Substitutions in a minibinder against an integron gene cassette protein

The target is a bacterial integron gene cassette protein.

Target sequence: MNMQLLQDIVEREFPDIISSTVLGEVNELRIFLNDGSFMDVWLSLKLNGRYSYHWERRALDNTVYRHDNAPHLKWQSVSTFPKHYHDGSEGNVTASYISDDPEMAVREFLLFVRETVTLRNE

Starting binder sequence: NRLREMVRLFREILETVARLSGGLIDEEMIDMGVDRFETYVERRGEGATLASISDETIRRIVLIFDEEDRDAILARFREARARQ

A model of the two together, with the target as the first chain:
């Protein structure tokens, strides 16, 4: 996946919540959000199909949200394993239904971000 | 070469932490961590040294690990960095 293409998509479709984006050194796109939080999008170059989509809010309200398919066996009981979702904290892990298509997945997660910050009037 | 040795060292750190985890970190998990580290050092090129890699960068690289595992990995990385 060309991360520049993904960068263009998110800037075009989510300008209402994004302040800036940066292409990172680990094939990662960092999306800085207007509320001061950020999302890191990582797609493996060497391990096809492996990803992490991380929304970092610890500085704001001590929460994190992450969809990833890292096969840590601590999560083997999650029904969607190896896909799993850290919902609000690292230890609160549930099923992940995010798309395996990175373009769709990032849109889905940014829609979640938009809805979440709108409800909090952020 | 130097970059290969850095990647080999990082894999050894992950393997050590995996042994201490009681079997919760398998080879596939180690491969993901190594992939992230290898991508980082390859993009930095010949300028990459253990000393040039910050604690923050290591925490980003190992984000997919559980918090206790991340702390263990970082501690061992700091030891390796101090020996360079």
């Amino acid at each position: 996946m060309n991360m520049q293409l993904l960068q263009d998509i998110v800037e075009r479709e989510f300008p209402d919540i994004i302040s800036s984006t940066v292409l990172g050194e680990v094939n990662e796109l960092r999306i800085f959000l207007n509320d001061g939080s950020f999302m890191d999008v990582w797609l493996s170059l060497k391990l096809n199909g492996r990803y992490s989509y991380h929304w970092e809010r610890r500085a704001l309200d001590n929460t994190v949200y992450r969809h990833d398919n890292a096969p840590h066996l601590k999560w083997q009981s999650v029904s969607t394993f190896p896909k799993h979702y850290h919902d609000g904290s690292e230890g609160n892990v549930t099923a992940s239904y995010i798309s395996d298509d990175p373009e769709m997945a990032v849109r889905e997660f940014l829609l979640f971000v938009r809805e979440t910050v709108t409800l909090r009037n952020e | 070469n130097r970059l290969r040795e850095m990647v080999r060292l990082f894999r050894e750190i992950l393997e050590t932490v995996a042994r201490l985890s009681g079997g919760l970190i398998d080879e596939e998990m180690i491969d993901m961590g190594v992939d992230r580290f290898e991508t980082y050092v390859e993009r930095r090129g010949e300028g990459a040294t253990l000393a040039s890699i910050s604690d923050e960068t290591i925490r980003r690289i190992v984000l997919i690990f559980d918090e206790e595992d991340r702390d263990a990995i970082l501690a061992r990385f700091r030891e390796a960095r101090a020996r360079q």

All structures here are computed, and every binding outcome is inferred from them rather than measured.

The first candidate carries Arg60Tyr in the binder's third helix, where arginine forms a salt bridge with target Glu28 and lies near target Arg30. It is inferior to the starting design by the score. Tyrosine lies against target Val26, Glu28 and Asp40 and hydrogen-bonds to Glu28, but both this position and binder Arg36 lose their bridges to that glutamate, which probably outweighs the added packing.

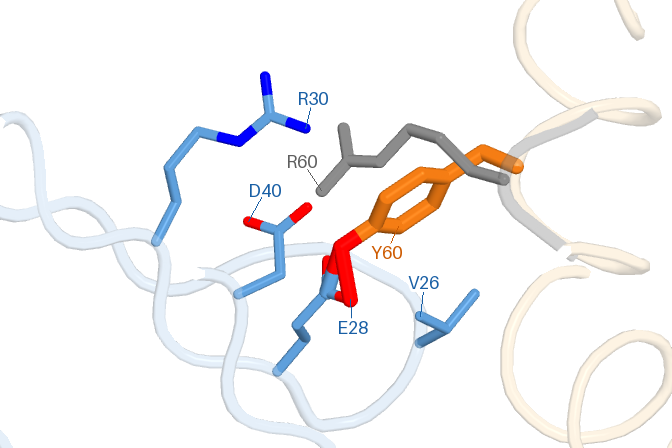
Arg60Tyr, with the old side chain in gray, the new one in orange and target Val26, Glu28, Arg30 and Asp40 in blue. The close-ups each come from a single predicted structure, whose polar contacts are dashed; some don't hold up in repeat predictions, and the text doesn't count them.

Asp31Trp and Glu38Tyr alter the second helix, where the aspartate grazes target Leu47 and the glutamate pairs with target Lys46. Together they are predicted to weaken binding. The rings rest against those same residues, but the salt bridge is gone. Either lost charge or added bulk could be responsible.

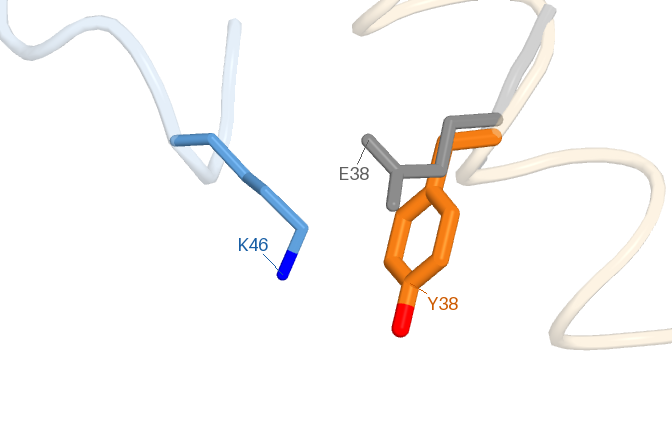
Glu38Tyr beside target Lys46.

Ile25Met replaces a loop residue that leans on target His72. The score is essentially unchanged, and the starting design stays. Methionine only brushes the histidine and some contacts elsewhere disappear, suggesting that the interface tolerates a little loosening.

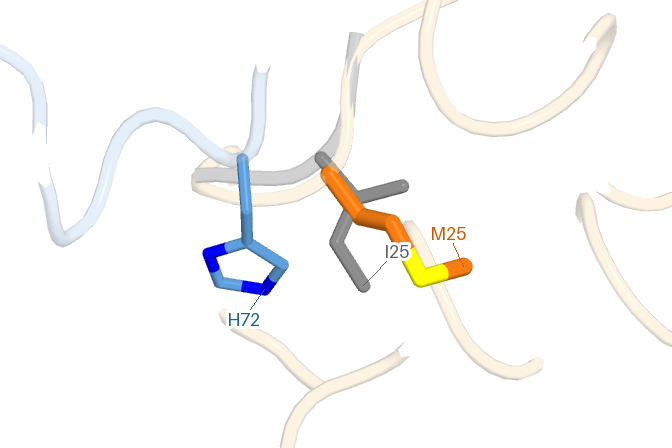
Ile25Met beside target His72.

The next candidate combines Asp26Trp, at a loop position that skims target Pro71 and Leu73, with Glu42Val, at a second-helix position bridged to target Lys46. It is inferior by the score. Tryptophan meets Pro71 and Leu73 more fully, but valine finds no lasting partner and binder Asp35 leaves target Leu47. The cost cannot be assigned to either substitution alone.

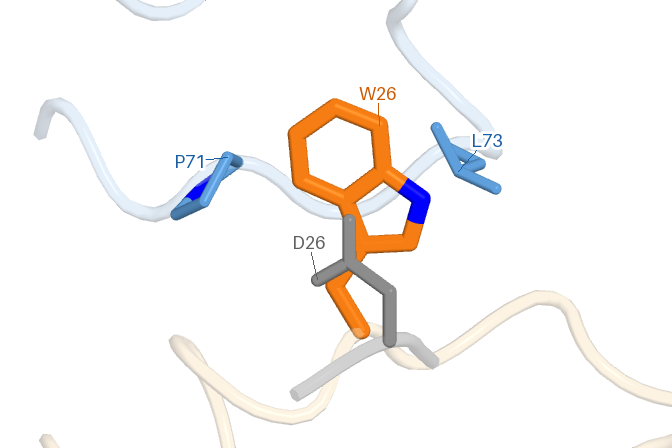
Asp26Trp with target Pro71 and Leu73.

Asp66Arg reverses the charge of a loop residue paired with target Lys74. Predicted binding stays about the same, and the substitution is not kept. Arginine lies along target His72, Lys74 and Trp75, and this packing may offset the repulsion from the lysine.

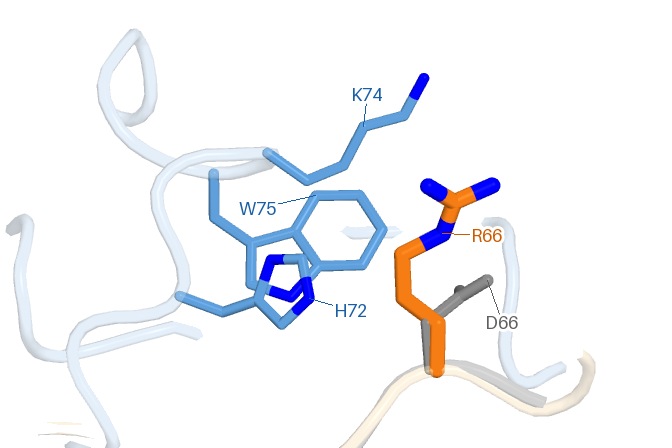
Asp66Arg with target His72, Lys74 and Trp75.

Glu38Lys reverses the charge of a second-helix residue paired with target Lys46. It is predicted to weaken binding greatly. The binder can no longer be placed reliably on the target, so its contacts are unknown, though repulsion between the two lysines is a plausible cause.

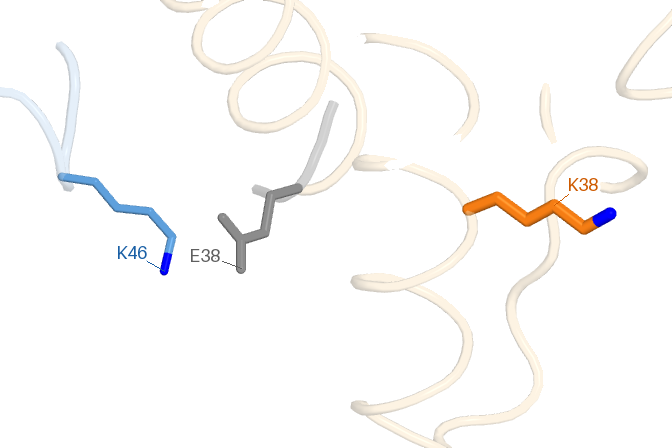
Glu38Lys near target Lys46, with the variant overlaid on the earlier design's pose.

Arg36Ile changes a second-helix residue that bridges to target Glu28 and rests on target Trp42. The candidate is inferior by the score. Isoleucine keeps the tryptophan contact and reaches target Val26, but hydrophobic packing apparently cannot replace the charge pair.

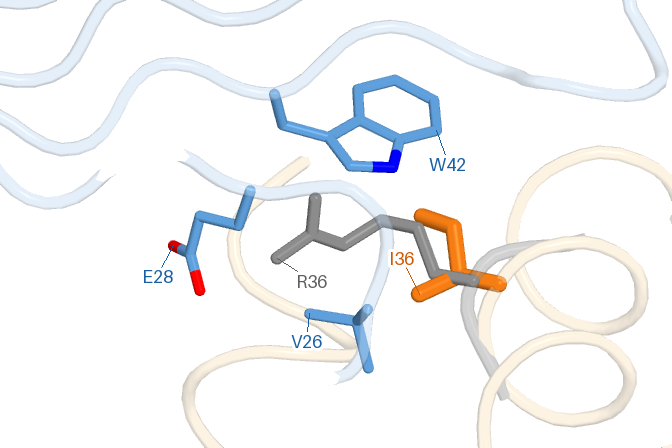
Arg36Ile with target Val26, Glu28 and Trp42.

Asp66Leu and Glu67Gln neutralize adjacent binder acids, the first paired with target Lys74 and the second, in the fourth helix, lying against target Glu90. This candidate is far inferior by the score, and no dependable model of the complex emerges. Because Asp66Arg is tolerated, losing the Lys74 bridge seems an insufficient explanation, and the cause remains open.

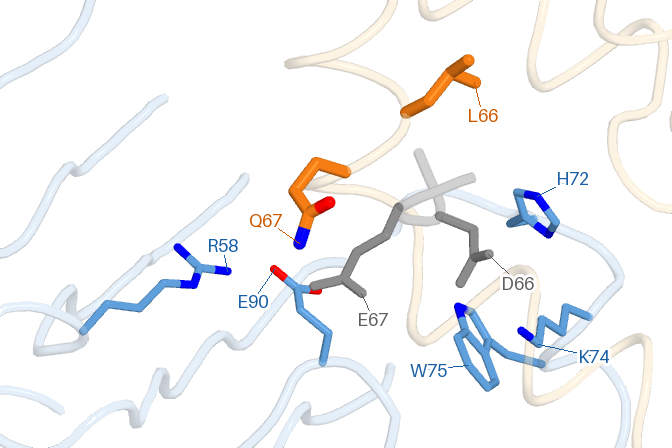
Asp66Leu and Glu67Gln overlaid on the earlier design's pose, near target Arg58, His72, Lys74, Trp75 and Glu90.

Asp26Pro returns to the loop aspartate that lightly touches target Pro71 and Leu73. It is predicted to strengthen binding and becomes the best design so far. Proline settles against both residues, although some contacts elsewhere lapse, including the bridge from binder Glu28 to target Arg50. Its compact, nonpolar ring probably suits this patch and may also stiffen the loop.

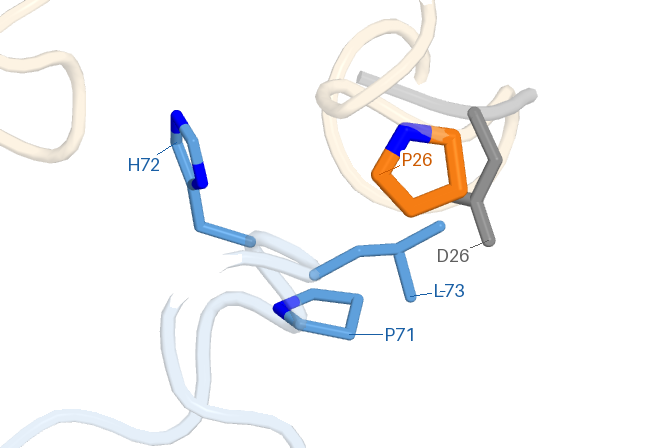
Asp26Pro with target Pro71, His72 and Leu73.

With Pro26 carried forward, Glu42Tyr and Arg43Gln replace second-helix residues that form a salt bridge with target Lys46 and a hydrogen bond with target Asn27, respectively. The candidate is about level by the score and is set aside. Tyrosine makes no steady contact, while glutamine meets target Glu25 and Val26. A new bridge from binder Glu56 to target Arg30 may help balance the losses.

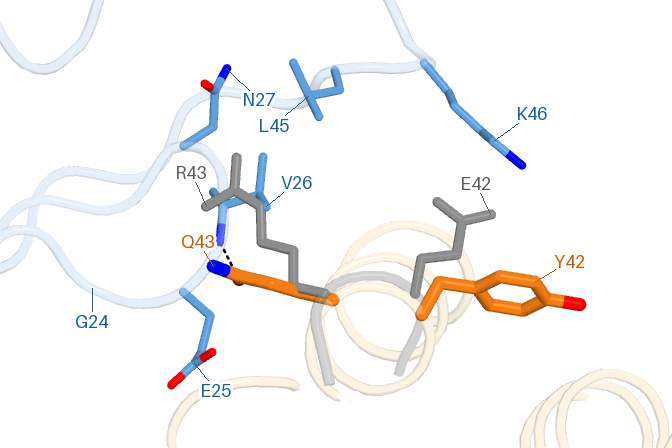
Glu42Tyr and Arg43Gln with target Glu25, Val26, Asn27 and Lys46.

Leu24Gln and Asp35Glu come next. The loop leucine touches target His72 and Leu73, while the second-helix aspartate hydrogen-bonds to target Ser44 and touches Lys46 and Leu47. The pair is superior by the score, and both join Pro26 in the best design so far. Gln24 retains the His72 contact and a backbone hydrogen bond to Leu73. Glu35 keeps the Ser44 bond and adds bonds to the backbone of target Leu45 and Lys46. Binder Glu28 regains its salt bridge as binder Glu42 loses its own. Glutamate's longer reach is an attractive explanation, but neither substitution is tested alone.

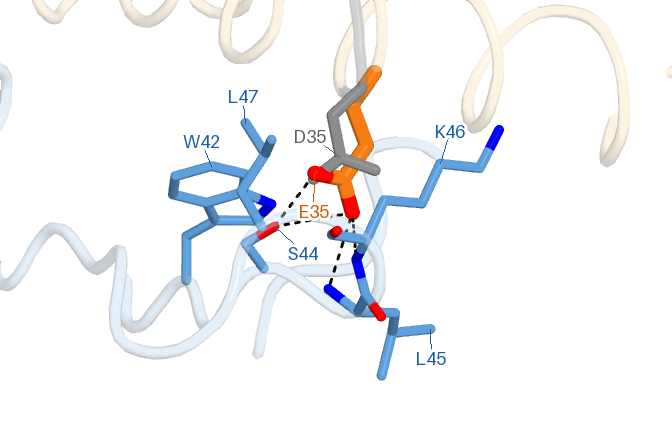
Asp35Glu with target Trp42, Ser44, Leu45, Lys46 and Leu47.

Leu63Val shortens a loop side chain lying against target His54 and Arg66. Predicted binding hardly changes, and leucine stays. Valine preserves both contacts and adds a backbone hydrogen bond to that arginine, so either aliphatic residue seems adequate.

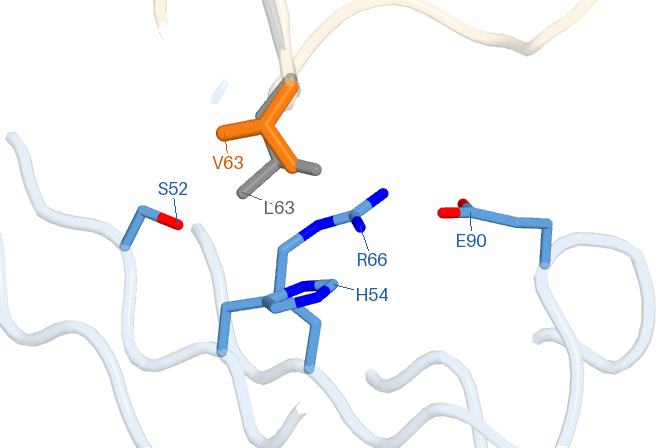
Leu63Val with target Ser52, His54, Arg66 and Glu90.

Another candidate joins Arg36Phe with Asp66Arg. The original arginine engages target Glu28 and Trp42, and the aspartate pairs with target Lys74. The combination is predicted to weaken binding sharply. Phenylalanine touches target Val26 and Trp42, and the new arginine lies along target His72, Lys74 and Trp75. Both original salt bridges vanish, as does one that binder Arg60 now makes with target Asp40 in the best design so far. The earlier single substitutions cast more suspicion on position 36, but the two changes may compound each other.

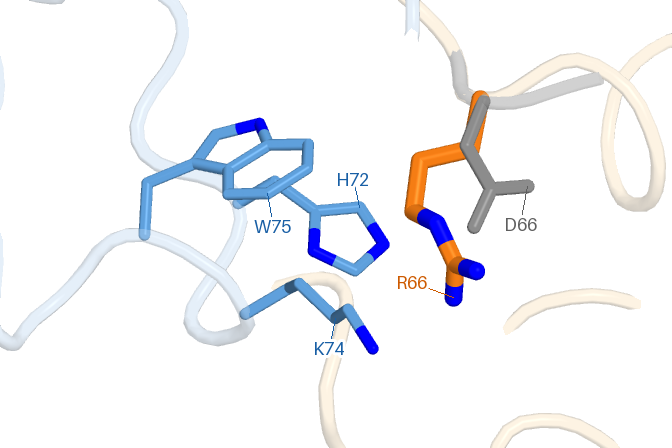
Asp66Arg beside target His72, Lys74 and Trp75.

Asp31Arg and Glu38Trp replace the acids that touch target Leu47 and pair with target Lys46. The score is about the same, and neither is retained. Arginine rests on Leu47 and tryptophan on Lys46, which suggests that the salt bridge at position 38 is dispensable in this setting.

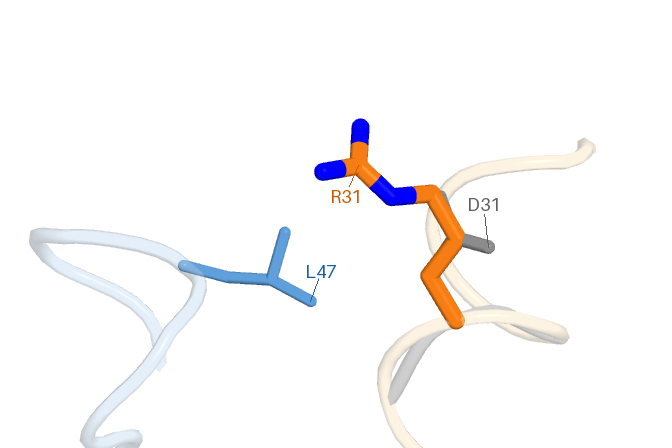
Asp31Arg beside target Leu47.

Met32Gln is paired with Arg60Lys. The second-helix methionine sits among target Trp42, Leu47, Arg50 and Ala70, and the arginine bridges target Glu28 and Asp40. The candidate is far inferior by the score. Glutamine loses Ala70, and lysine bridges only to Glu28. A polar amide may fit the largely nonpolar site poorly, and lysine may be less able to span two acids, but the effects cannot be separated.

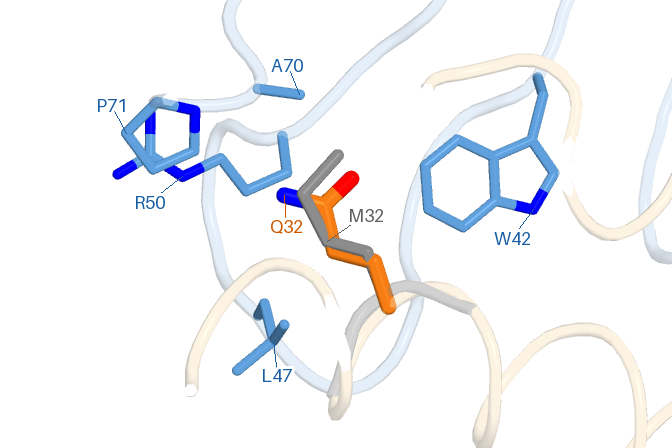
Met32Gln among target Trp42, Leu47, Arg50, Ala70 and Pro71.

Glu28Asp shortens the binder's second-helix acid that lies against and pairs with target Arg50. Predicted binding is little altered, so glutamate remains. Aspartate gives up the packing but keeps the salt bridge, apparently at no real cost.

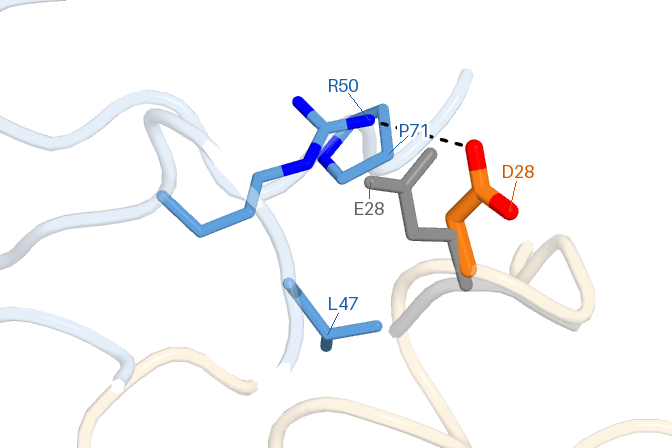
Glu28Asp with target Leu47, Arg50 and Pro71.

The best design overall carries Leu24Gln, Asp26Pro and Asp35Glu. It is far superior to the starting design by the score, and its interface is predicted with confidence.

Final binder sequence: NRLREMVRLFREILETVARLSGGQIPEEMIDMGVERFETYVERRGEGATLASISDETIRRIVLIFDEEDRDAILARFREARARQ

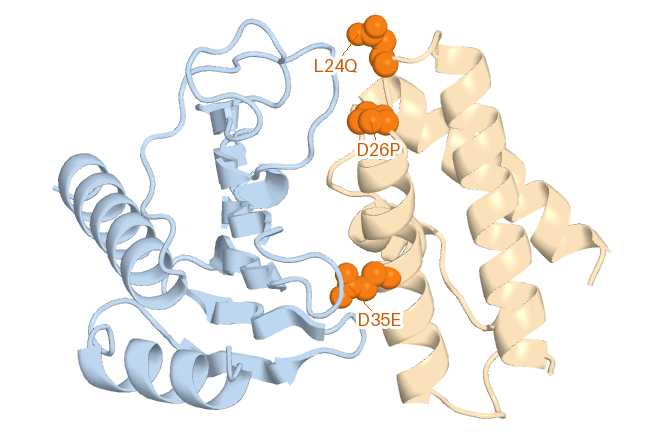
The final complex, with the target in pale blue, the binder in pale orange and the side chains of Leu24Gln, Asp26Pro and Asp35Glu as orange spheres.

Against this target, the predictions favor a binder that combines nonpolar packing with well-placed charges. Binder Met32 sits by target Trp42 and Leu47, while binder Ile25, Pro26 and Met29 cover the target loop from Ala70 to His72, with proline preferred to aspartate at 26. Arginine is favored at binder positions 36 and 60, facing the acidic patch of target Glu28 and Asp40. Glutamate at 35, which reaches the target loop from Ser44 to Lys46, is favored together with glutamine at 24.

Conservative changes at binder positions 25, 28 and 63 make little predicted difference. The predictions disfavor lysine at 38 opposite target Lys46, and hydrophobic or aromatic replacements for the arginines at 36 and 60. They also disfavor several pairs: glutamine at 32 with lysine at 60, leucine at 66 with glutamine at 67, tryptophan at 31 with tyrosine at 38, and tryptophan at 26 with valine at 42. Extra packing alone does not reliably improve predicted binding, particularly when it displaces a charge pair.